# Design review: a minibinder against a small CPxCG-related zinc finger protein

The target was a small CPxCG-related zinc finger protein from Halobacteriales.

Target sequence: MDCATCGGDTLLVSAPDLGAYLPGEPETVSVCRSCLSVAPAETEPTDDRTAVAALSTGLPDDPDTALALALFVTLCESLALYRSEIEVLVERIERAGVDPLSALDYLQEDPALDLALDVERRRHQLVQLLD

Starting binder sequence: NRRRRRRLSKSQRRIEMSELISEAYEFIAKLKSGQELSEQEEFILKKLMERAQEFLELNPEDVGDLIEALKELAEALEEGGYRPFAERIRRILQ

Folding the sequences together gives this model.
């Protein structure tokens, strides 16, 4: 139940649509309440997906979009490894009406969160990638 | 959107290569310390090999540092008991 990235508490939610991005194609993922890191979980979900959207007012209310954004934050730690996955997630997030770069800026400033991602540096890299 | 994925600037190309090299040396250090790779680390290693292969196919110039890092990684993988991964890297480098 502890986040492998920062040691924080995690939510366990059903997210089979994110399985392709994670080892083992999991049906359940953990989402860190503090750093938003998404990881595979081998247990049944214990939390409603709406709890993810509630972690920050900077996350969209739609749970699917909130999960996609959390995964986007996670994969941006290794942008070179996940370039194509990030592009797909960006398109998905934008279709839901959310600007992922603006969302990153907001999440970085949210005192409820403590992102491991260097948002300022990654933002510049993402602008170059998507331009 | 595929247009943007295939049209890296020179500066973005160097950044991507540098990150791939850094990931490779992180694995090399872990393997040389005698540590076993977790399931998550094997997944990340497979992603690294996929990205490195794509990068080398699209960027034939100035890739010597990446090639050297991948050669060292293959040797570390073989010594660590991960011969199938080492062979995959060697095929990428052919």
């Amino acid at each position: 139940m502890d986040c492998a990235t920062c040691g924080g508490d995690t939510l366990l939610v059903s997210a089979p649509d994110l399985g392709a991005y994670l080892p083992g194609e999991p049906e359940t993922v953990s989402v860190c309440r503090s750093c938003l890191s998404v990881a595979p979980a081998e247990t049944e979900p214990t939390d409603d997906r709406t709890a993810v959207a509630a972690l920050s007012t900077g996350l969209p209310d739609d749970p699917d979009t909130a999960l996609a954004l959390a995964l986007f934050v996670t994969l941006c730690e290794s942008l070179a490894l996940y370039r194509s996955e990030i592009e797909v997630l960006v398109e998905r997030i934008e279709r839901a009406g959310v600007d992922p770069l603006s969302a990153l800026d907001y999440l970085q400033e949210d005192p409820a969160l403590d992102l491991a991602l260097d948002v300022e540096r990654r933002r510049h890299q993402l602008v170059q990638l998507l331009d | 959107n595929r247009r943007r994925r295939r049209r890296l600037s020179k500066s973005q190309r160097r950044i991507e290569m540098s990150e791939l090299i850094s990931e490779a040396y992180e694995f090399i250090a872990k393997l040389k310390s005698g540590q076993e790779l977790s399931e998550q680390e094997e997944f990340i290693l497979k992603k690294l090999m996929e990205r490195a292969q794509e990068f080398l196919e699209l960027n034939p110039e100035d890739v010597g540092d990446l090639i050297e890092a991948l050669k060292e990684l293959a040797e570390a993988l073989e010594e660590g008991g991960y011969r199938p991964f080492a062979e995959r890297i060697r095929r990428i480098l052919q």

All structures and binding effects described here were predicted by computation, and none was measured.

## 1. Candidate p.Arg2Gln, p.Glu16Met

Binder Arg2, in the N-terminal loop, had no stable target contact, while Glu16 in helix 1 rested against target Ala80. The predicted effect of the replacements was positive, and this candidate became the template, the best design so far and the basis for further edits.

Met16 touched target Ala80, Arg83 and Leu129. Binder Gln12 and Ile15 gained contacts around target Gln128, although binder Glu19 lost a hydrogen bond to target Gln125. Methionine's flexible, nonpolar chain probably suited this patch, but it was not tested alone.

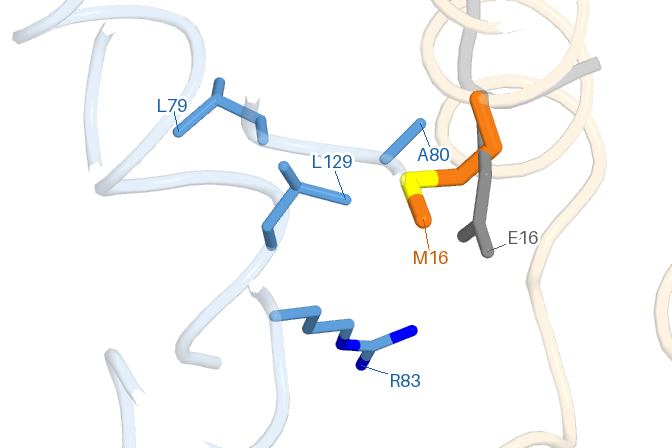
Replacement p.Glu16Met, with the old side chain gray, the new one orange, and target Leu79, Ala80, Arg83 and Leu129 blue. The close-ups each come from a single predicted structure, whose polar contacts are dashed; the description keeps to bonds found in a majority of the models.

## 2. Candidate p.Arg4Asp

Arg4, in the same binder loop, had no lasting partner on the target. Reversing its charge was computed to be favorable, and the replacement was kept. Asp4 also stayed unengaged, while binder Ile15 reached target Leu129. The contacts gave no direct explanation.

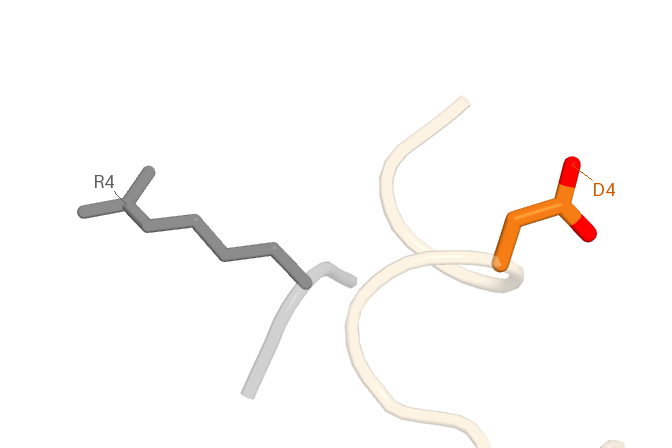
Replacement p.Arg4Asp, with the old binder overlaid on the new pose and no target residue near enough to draw.

## 3. Candidate p.Met16Ser, p.Phe43Trp

Binder Met16 lay against target Ala80, Arg83 and Leu129, and Phe43, in binder helix 2, against target Pro23. Predicted affinity fell sharply, so the template stayed. No reliable complex emerged. Serine may have given up nonpolar packing, or tryptophan may have been too bulky.

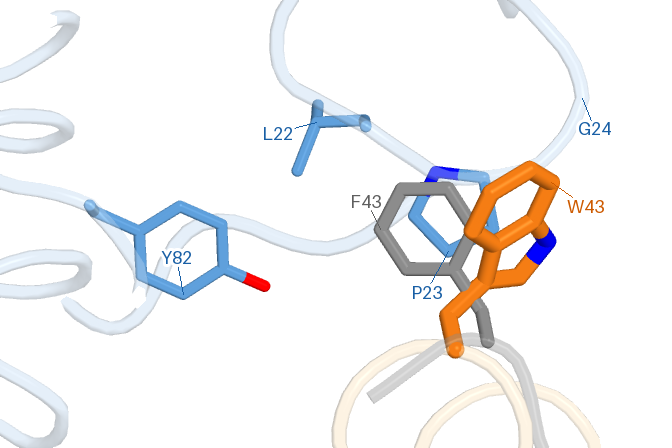
Replacement p.Phe43Trp, overlaid on the template's pose beside target Leu22, Pro23, Gly24 and Tyr82.

## 4. Candidate p.Gln12Leu, p.Met16Phe, p.Phe43Gln

Gln12, in binder helix 1, hydrogen-bonded to the backbone of target Gln128 and touched Leu129. Binder Met16 covered the target's Ala80 patch, and binder Phe43 its Pro23. The predicted effect was strongly negative, and the candidate was dropped. Its pose was uncertain, leaving several possible causes: leucine cannot form that hydrogen bond, phenylalanine is stiffer than methionine, and glutamine brings polarity to a nonpolar contact.

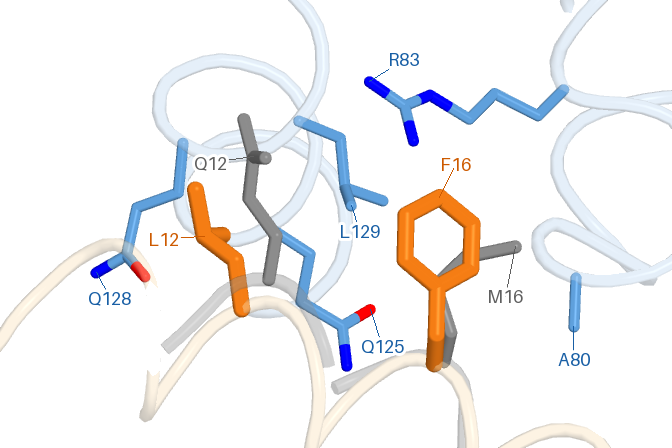
Replacements p.Gln12Leu and p.Met16Phe, overlaid on the template's pose near target Ala80, Arg83, Gln125, Gln128 and Leu129.

## 5. Candidate p.Lys47Arg

Lys47, in binder helix 2, lay along target Tyr82 and formed a salt bridge with target Glu85. Arginine was computed to be highly unfavorable and was not adopted. The binder could not be placed with confidence. Since the charge was preserved, the broader guanidinium group may have fitted poorly.

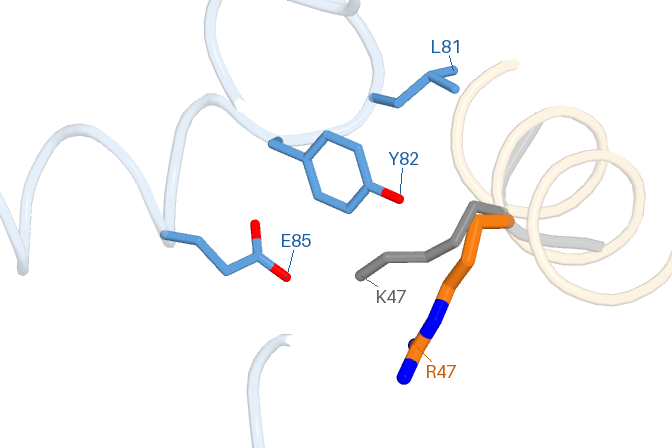
Replacement p.Lys47Arg, overlaid on the template's pose with target Leu81, Tyr82 and Glu85.

## 6. Candidate p.Lys47His

Histidine replaced the same binder lysine beside target Tyr82 and Glu85. Predicted affinity fell far below that of the template, which was retained. No dependable pose was found. Shorter and mostly uncharged, histidine probably could not reproduce the salt bridge.

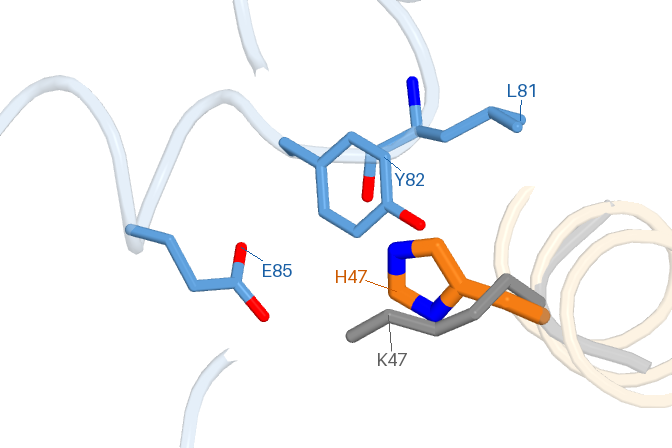
Replacement p.Lys47His, superimposed on the template's pose near target Leu81, Tyr82 and Glu85.

## 7. Candidate p.Leu8Glu, p.Ile15Val, p.Phe43Tyr

Binder loop residue Leu8 grazed target Arg83. Ile15, in binder helix 1, contacted target Gln125, Gln128 and Leu129, and binder Phe43 met target Pro23. The set had a large negative predicted effect and was discarded.

Tyr43 still met Pro23, but Glu8 had no stable partner and Val15 only brushed Gln125. Binder Gln12 lost target Leu129, and binder Glu19 its salt bridge to target Arg121. Looser packing along helix 1 was a plausible cause, though no replacement was isolated.

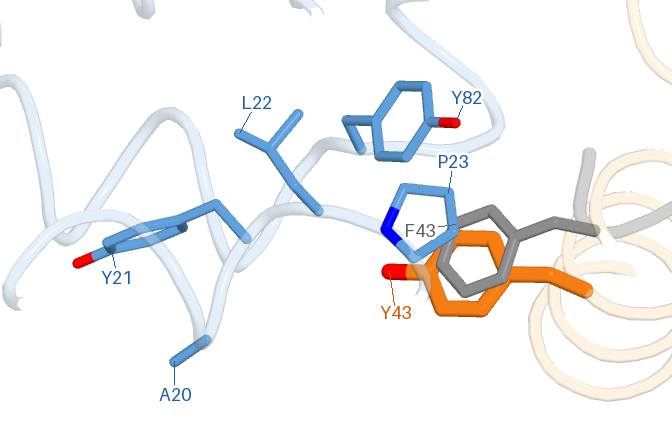
Replacement p.Phe43Tyr with target Ala20, Tyr21, Leu22, Pro23 and Tyr82.

## 8. Candidate p.Lys47Thr

Binder Lys47, the partner of target Tyr82 and Glu85, became a short, branched threonine. This was computed to be very unfavorable, and lysine stayed. The modelled placement was unreliable. Together with arginine and histidine, the result suggested that the site needed lysine's combination of reach, slenderness and charge.

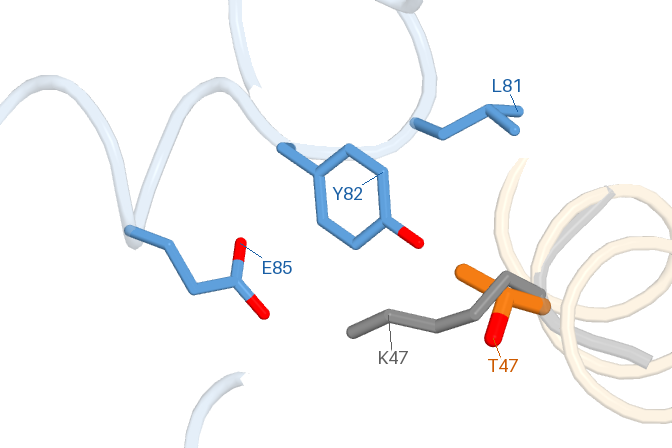
Replacement p.Lys47Thr, overlaid on the template's pose beside target Leu81, Tyr82 and Glu85.

## 9. Candidate p.Met16Trp, p.Phe43Val, p.Ile44Leu

Binder Met16 contacted target Ala80, Arg83 and Leu129. In binder helix 2, Phe43 met target Pro23, and neighboring Ile44 lightly touched target Leu81 and Tyr82. Predicted affinity fell steeply, leaving the template unchanged. No trustworthy pose resulted. Tryptophan may have crowded position 16, but either helix 2 replacement could have contributed.

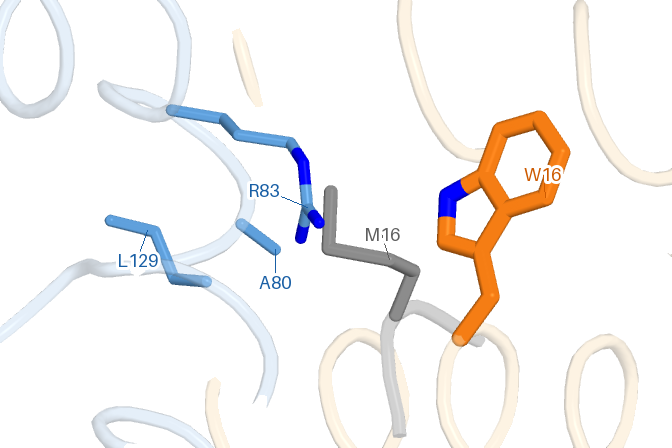
Replacement p.Met16Trp with target Ala80, Arg83 and Leu129.

## 10. Candidate p.Arg14Gln, p.Glu19Ser, p.Glu61Gly

In the template, binder Glu19 of helix 1 engaged target Ala80 by packing, Arg121 and Arg122 by salt bridges, and Gln125 by a restored hydrogen bond. Binder Arg14 (helix 1) and Glu61 (a loop) lacked stable contacts. Predicted affinity rose, and all three replacements were carried forward.

Ser19 gave up the salt bridges but stayed against Ala80 and hydrogen-bonded to the target backbone at Leu79 and Ala80. A small hydroxyl side chain may have seated the helix better, although the other replacements could share the credit.

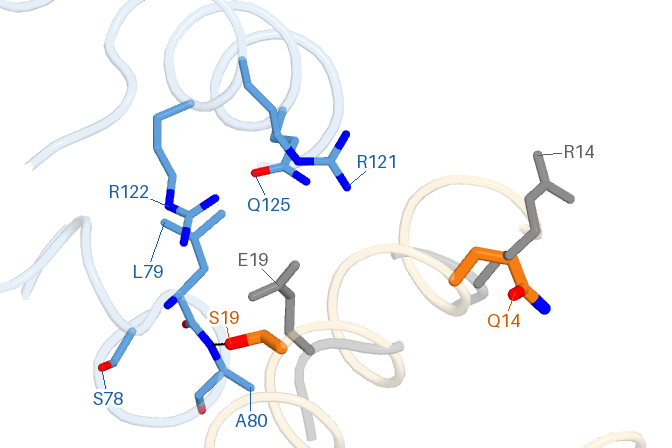
Replacements p.Glu19Ser and p.Arg14Gln with target Ser78, Leu79, Ala80, Arg121, Arg122 and Gln125.

## 11. Candidate p.Glu23Asp, p.Phe43Leu, p.Arg51Lys

Binder Glu23 (helix 1) and Arg51 (helix 2) both leaned on target Leu81, hydrogen-bonding respectively to target Ser78 and the Leu81 backbone. Binder Phe43 touched target Pro23. The predicted effect was strongly positive, making this the new template.

Asp23, Leu43 and Lys51 kept those contacts, apart from the backbone bond. Each was smaller than its predecessor, perhaps allowing a closer fit, but the contacts did not explain so large a gain.

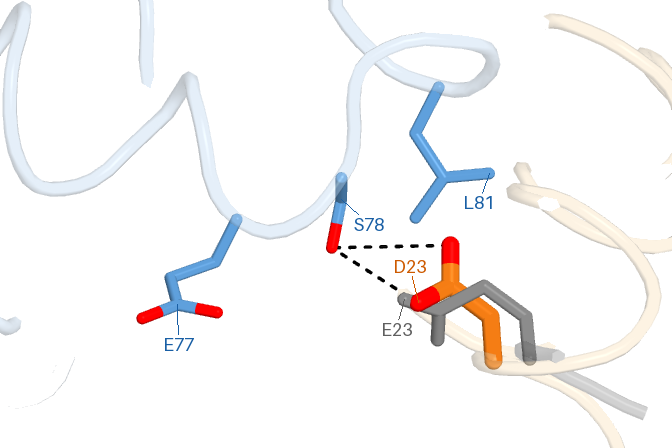
Replacement p.Glu23Asp with target Glu77, Ser78 and Leu81.

## 12. Candidate p.Gln40Tyr

Gln40, in binder helix 2, touched target Pro23 and Pro40 and hydrogen-bonded to the Pro23 backbone. Tyrosine was computed to be favorable and joined the template. It lost the hydrogen bond but still contacted both prolines. Aromatic rings pack well against proline, which likely outweighed that loss.

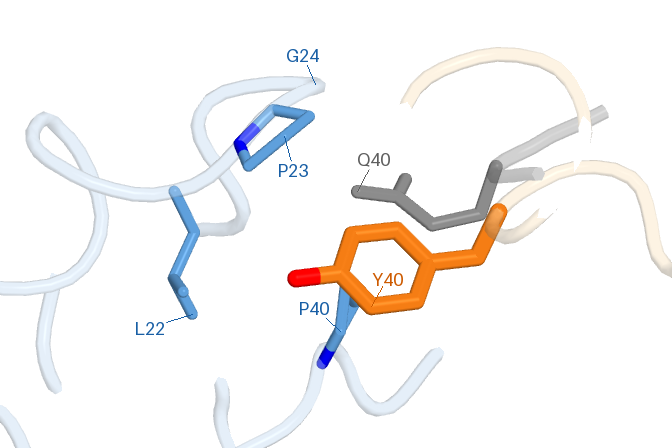
Replacement p.Gln40Tyr with target Leu22, Pro23, Gly24 and Pro40.

## 13. Candidate p.Arg3Ser, p.Arg6Glu, p.Met16Ile

Binder loop residues Arg3 and Arg6 formed salt bridges with target Glu87, with Arg6 also near the like-charged target Arg83. Binder Met16 touched target Ala80, Arg83 and Leu129. The predicted effect was about neutral, and the template stood.

Ser3 and Glu6 made no lasting contact, while Ile16 retained Ala80 and Leu129. The loop's salt bridges seemed dispensable, unless opposing effects cancelled.

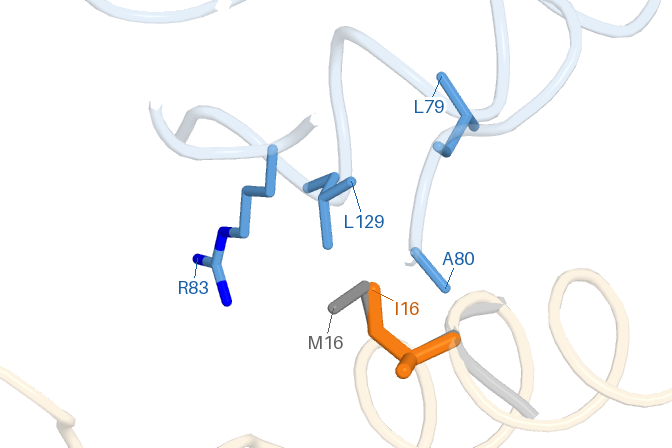
Replacement p.Met16Ile with target Leu79, Ala80, Arg83 and Leu129.

## 14. Candidate p.Leu48Asp

Leu48, in binder helix 2, sat against target Leu81. With aspartate, predicted affinity fell, so leucine was kept. Asp48 still reached Leu81, but binder Lys47 lost its packing with target Tyr82. A carboxylate was probably costly beside a nonpolar side chain and may have diverted the lysine.

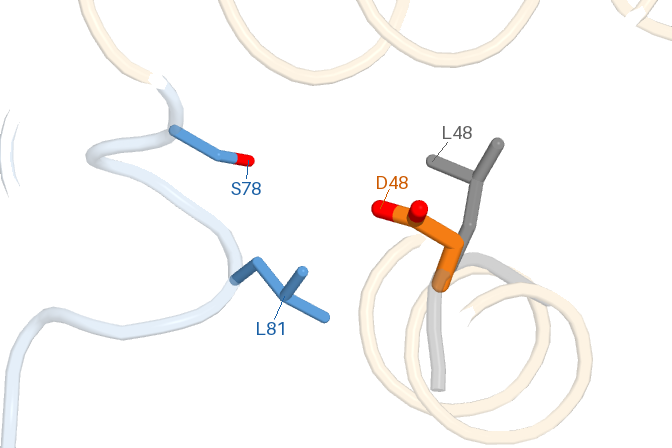
Replacement p.Leu48Asp with target Ser78 and Leu81.

## 15. Candidate p.Lys51Val

Binder Lys51, one turn further along helix 2, also rested on target Leu81. Predicted affinity was essentially unchanged, and valine was not adopted. Val51 held that contact while binder Leu48 lost it, suggesting that position 51 did not require a charge.

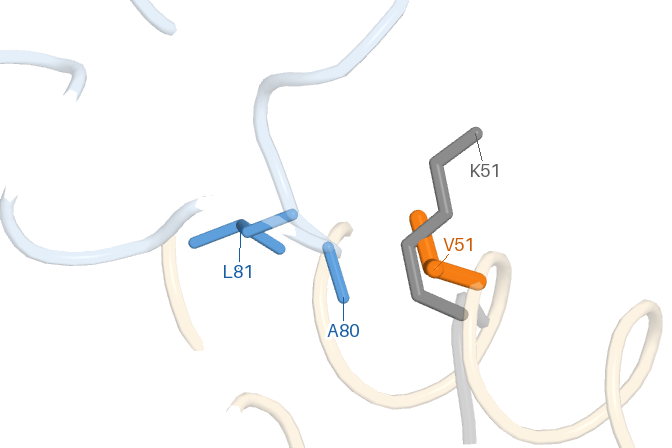
Replacement p.Lys51Val with target Ala80 and Leu81.

## 16. Candidate p.Arg6Glu, p.Ile44Val, p.Leu58Ala

Binder Arg6 paired with target Glu87 near target Arg83. In binder helix 2, Leu58 had no stable contact, and Ile44 skimmed target Pro23, Leu81 and Tyr82. The combination was computed to be roughly neutral, so the template remained. Val44 kept the same light contacts, while Glu6 and Ala58 were unengaged, consistent with peripheral roles.

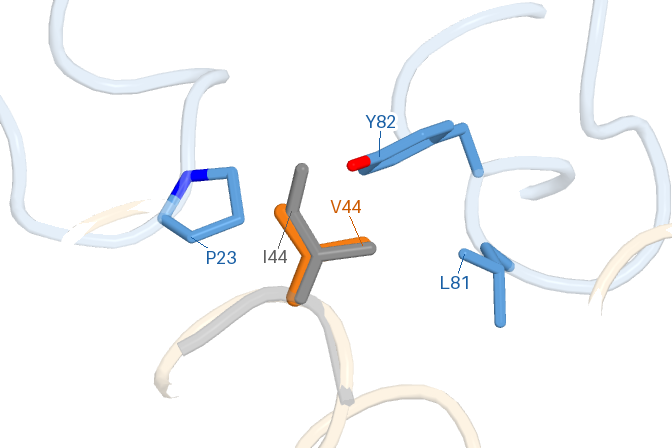
Replacement p.Ile44Val with target Pro23, Leu81 and Tyr82.

## The resulting design

Candidate 12 was best overall, with a confidently modelled interface and predicted binding far better than at the start. It carried p.Arg2Gln, p.Arg4Asp, p.Arg14Gln, p.Glu16Met, p.Glu19Ser, p.Glu23Asp, p.Gln40Tyr, p.Phe43Leu, p.Arg51Lys and p.Glu61Gly.

Final binder sequence: NQRDRRRLSKSQRQIMMSSLISDAYEFIAKLKSGQELSEYEELILKKLMEKAQEFLELNPGDVGDLIEALKELAEALEEGGYRPFAERIRRILQ

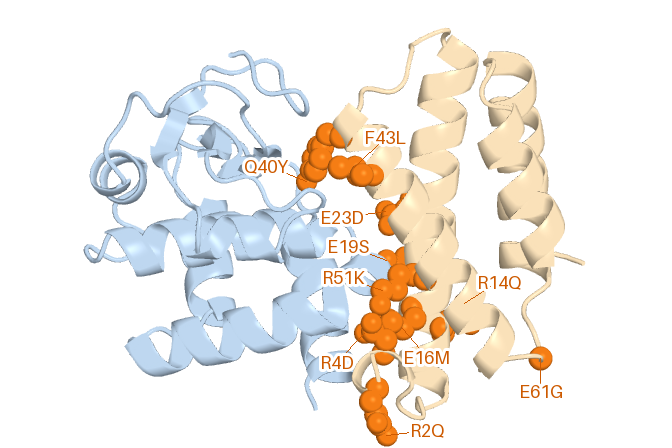
The final complex, with the target pale blue, the binder pale orange and side chains that differ from the start as orange spheres.

## What the predictions favored

The predictions favored two binder helices gathered around the target stretch from Ser78 to Glu85. In helix 1, the preferred designs had a medium-sized nonpolar residue at 16 against target Ala80 and Leu129, serine at 19 bonding to the target backbone, and aspartate at 23 bonding to target Ser78. Binder Gln12 and Ile15 extended the interface to target Gln128. These preferences, like that for binder Leu43 against target Pro23, rested on combined replacements.

Single replacements gave firmer guidance in helix 2: tyrosine at 40 against target Pro23 and Pro40, lysine at 47 beside target Tyr82 and Glu85, and leucine at 48 against target Leu81, with either lysine or valine at 51.

The predictions argued against replacing binder Lys47 or putting an acid at 48. Less certainly, they disfavored serine or aromatic residues at 16 and a shortened side chain at 15. Salt bridges from the binder's N-terminal loop appeared to add little.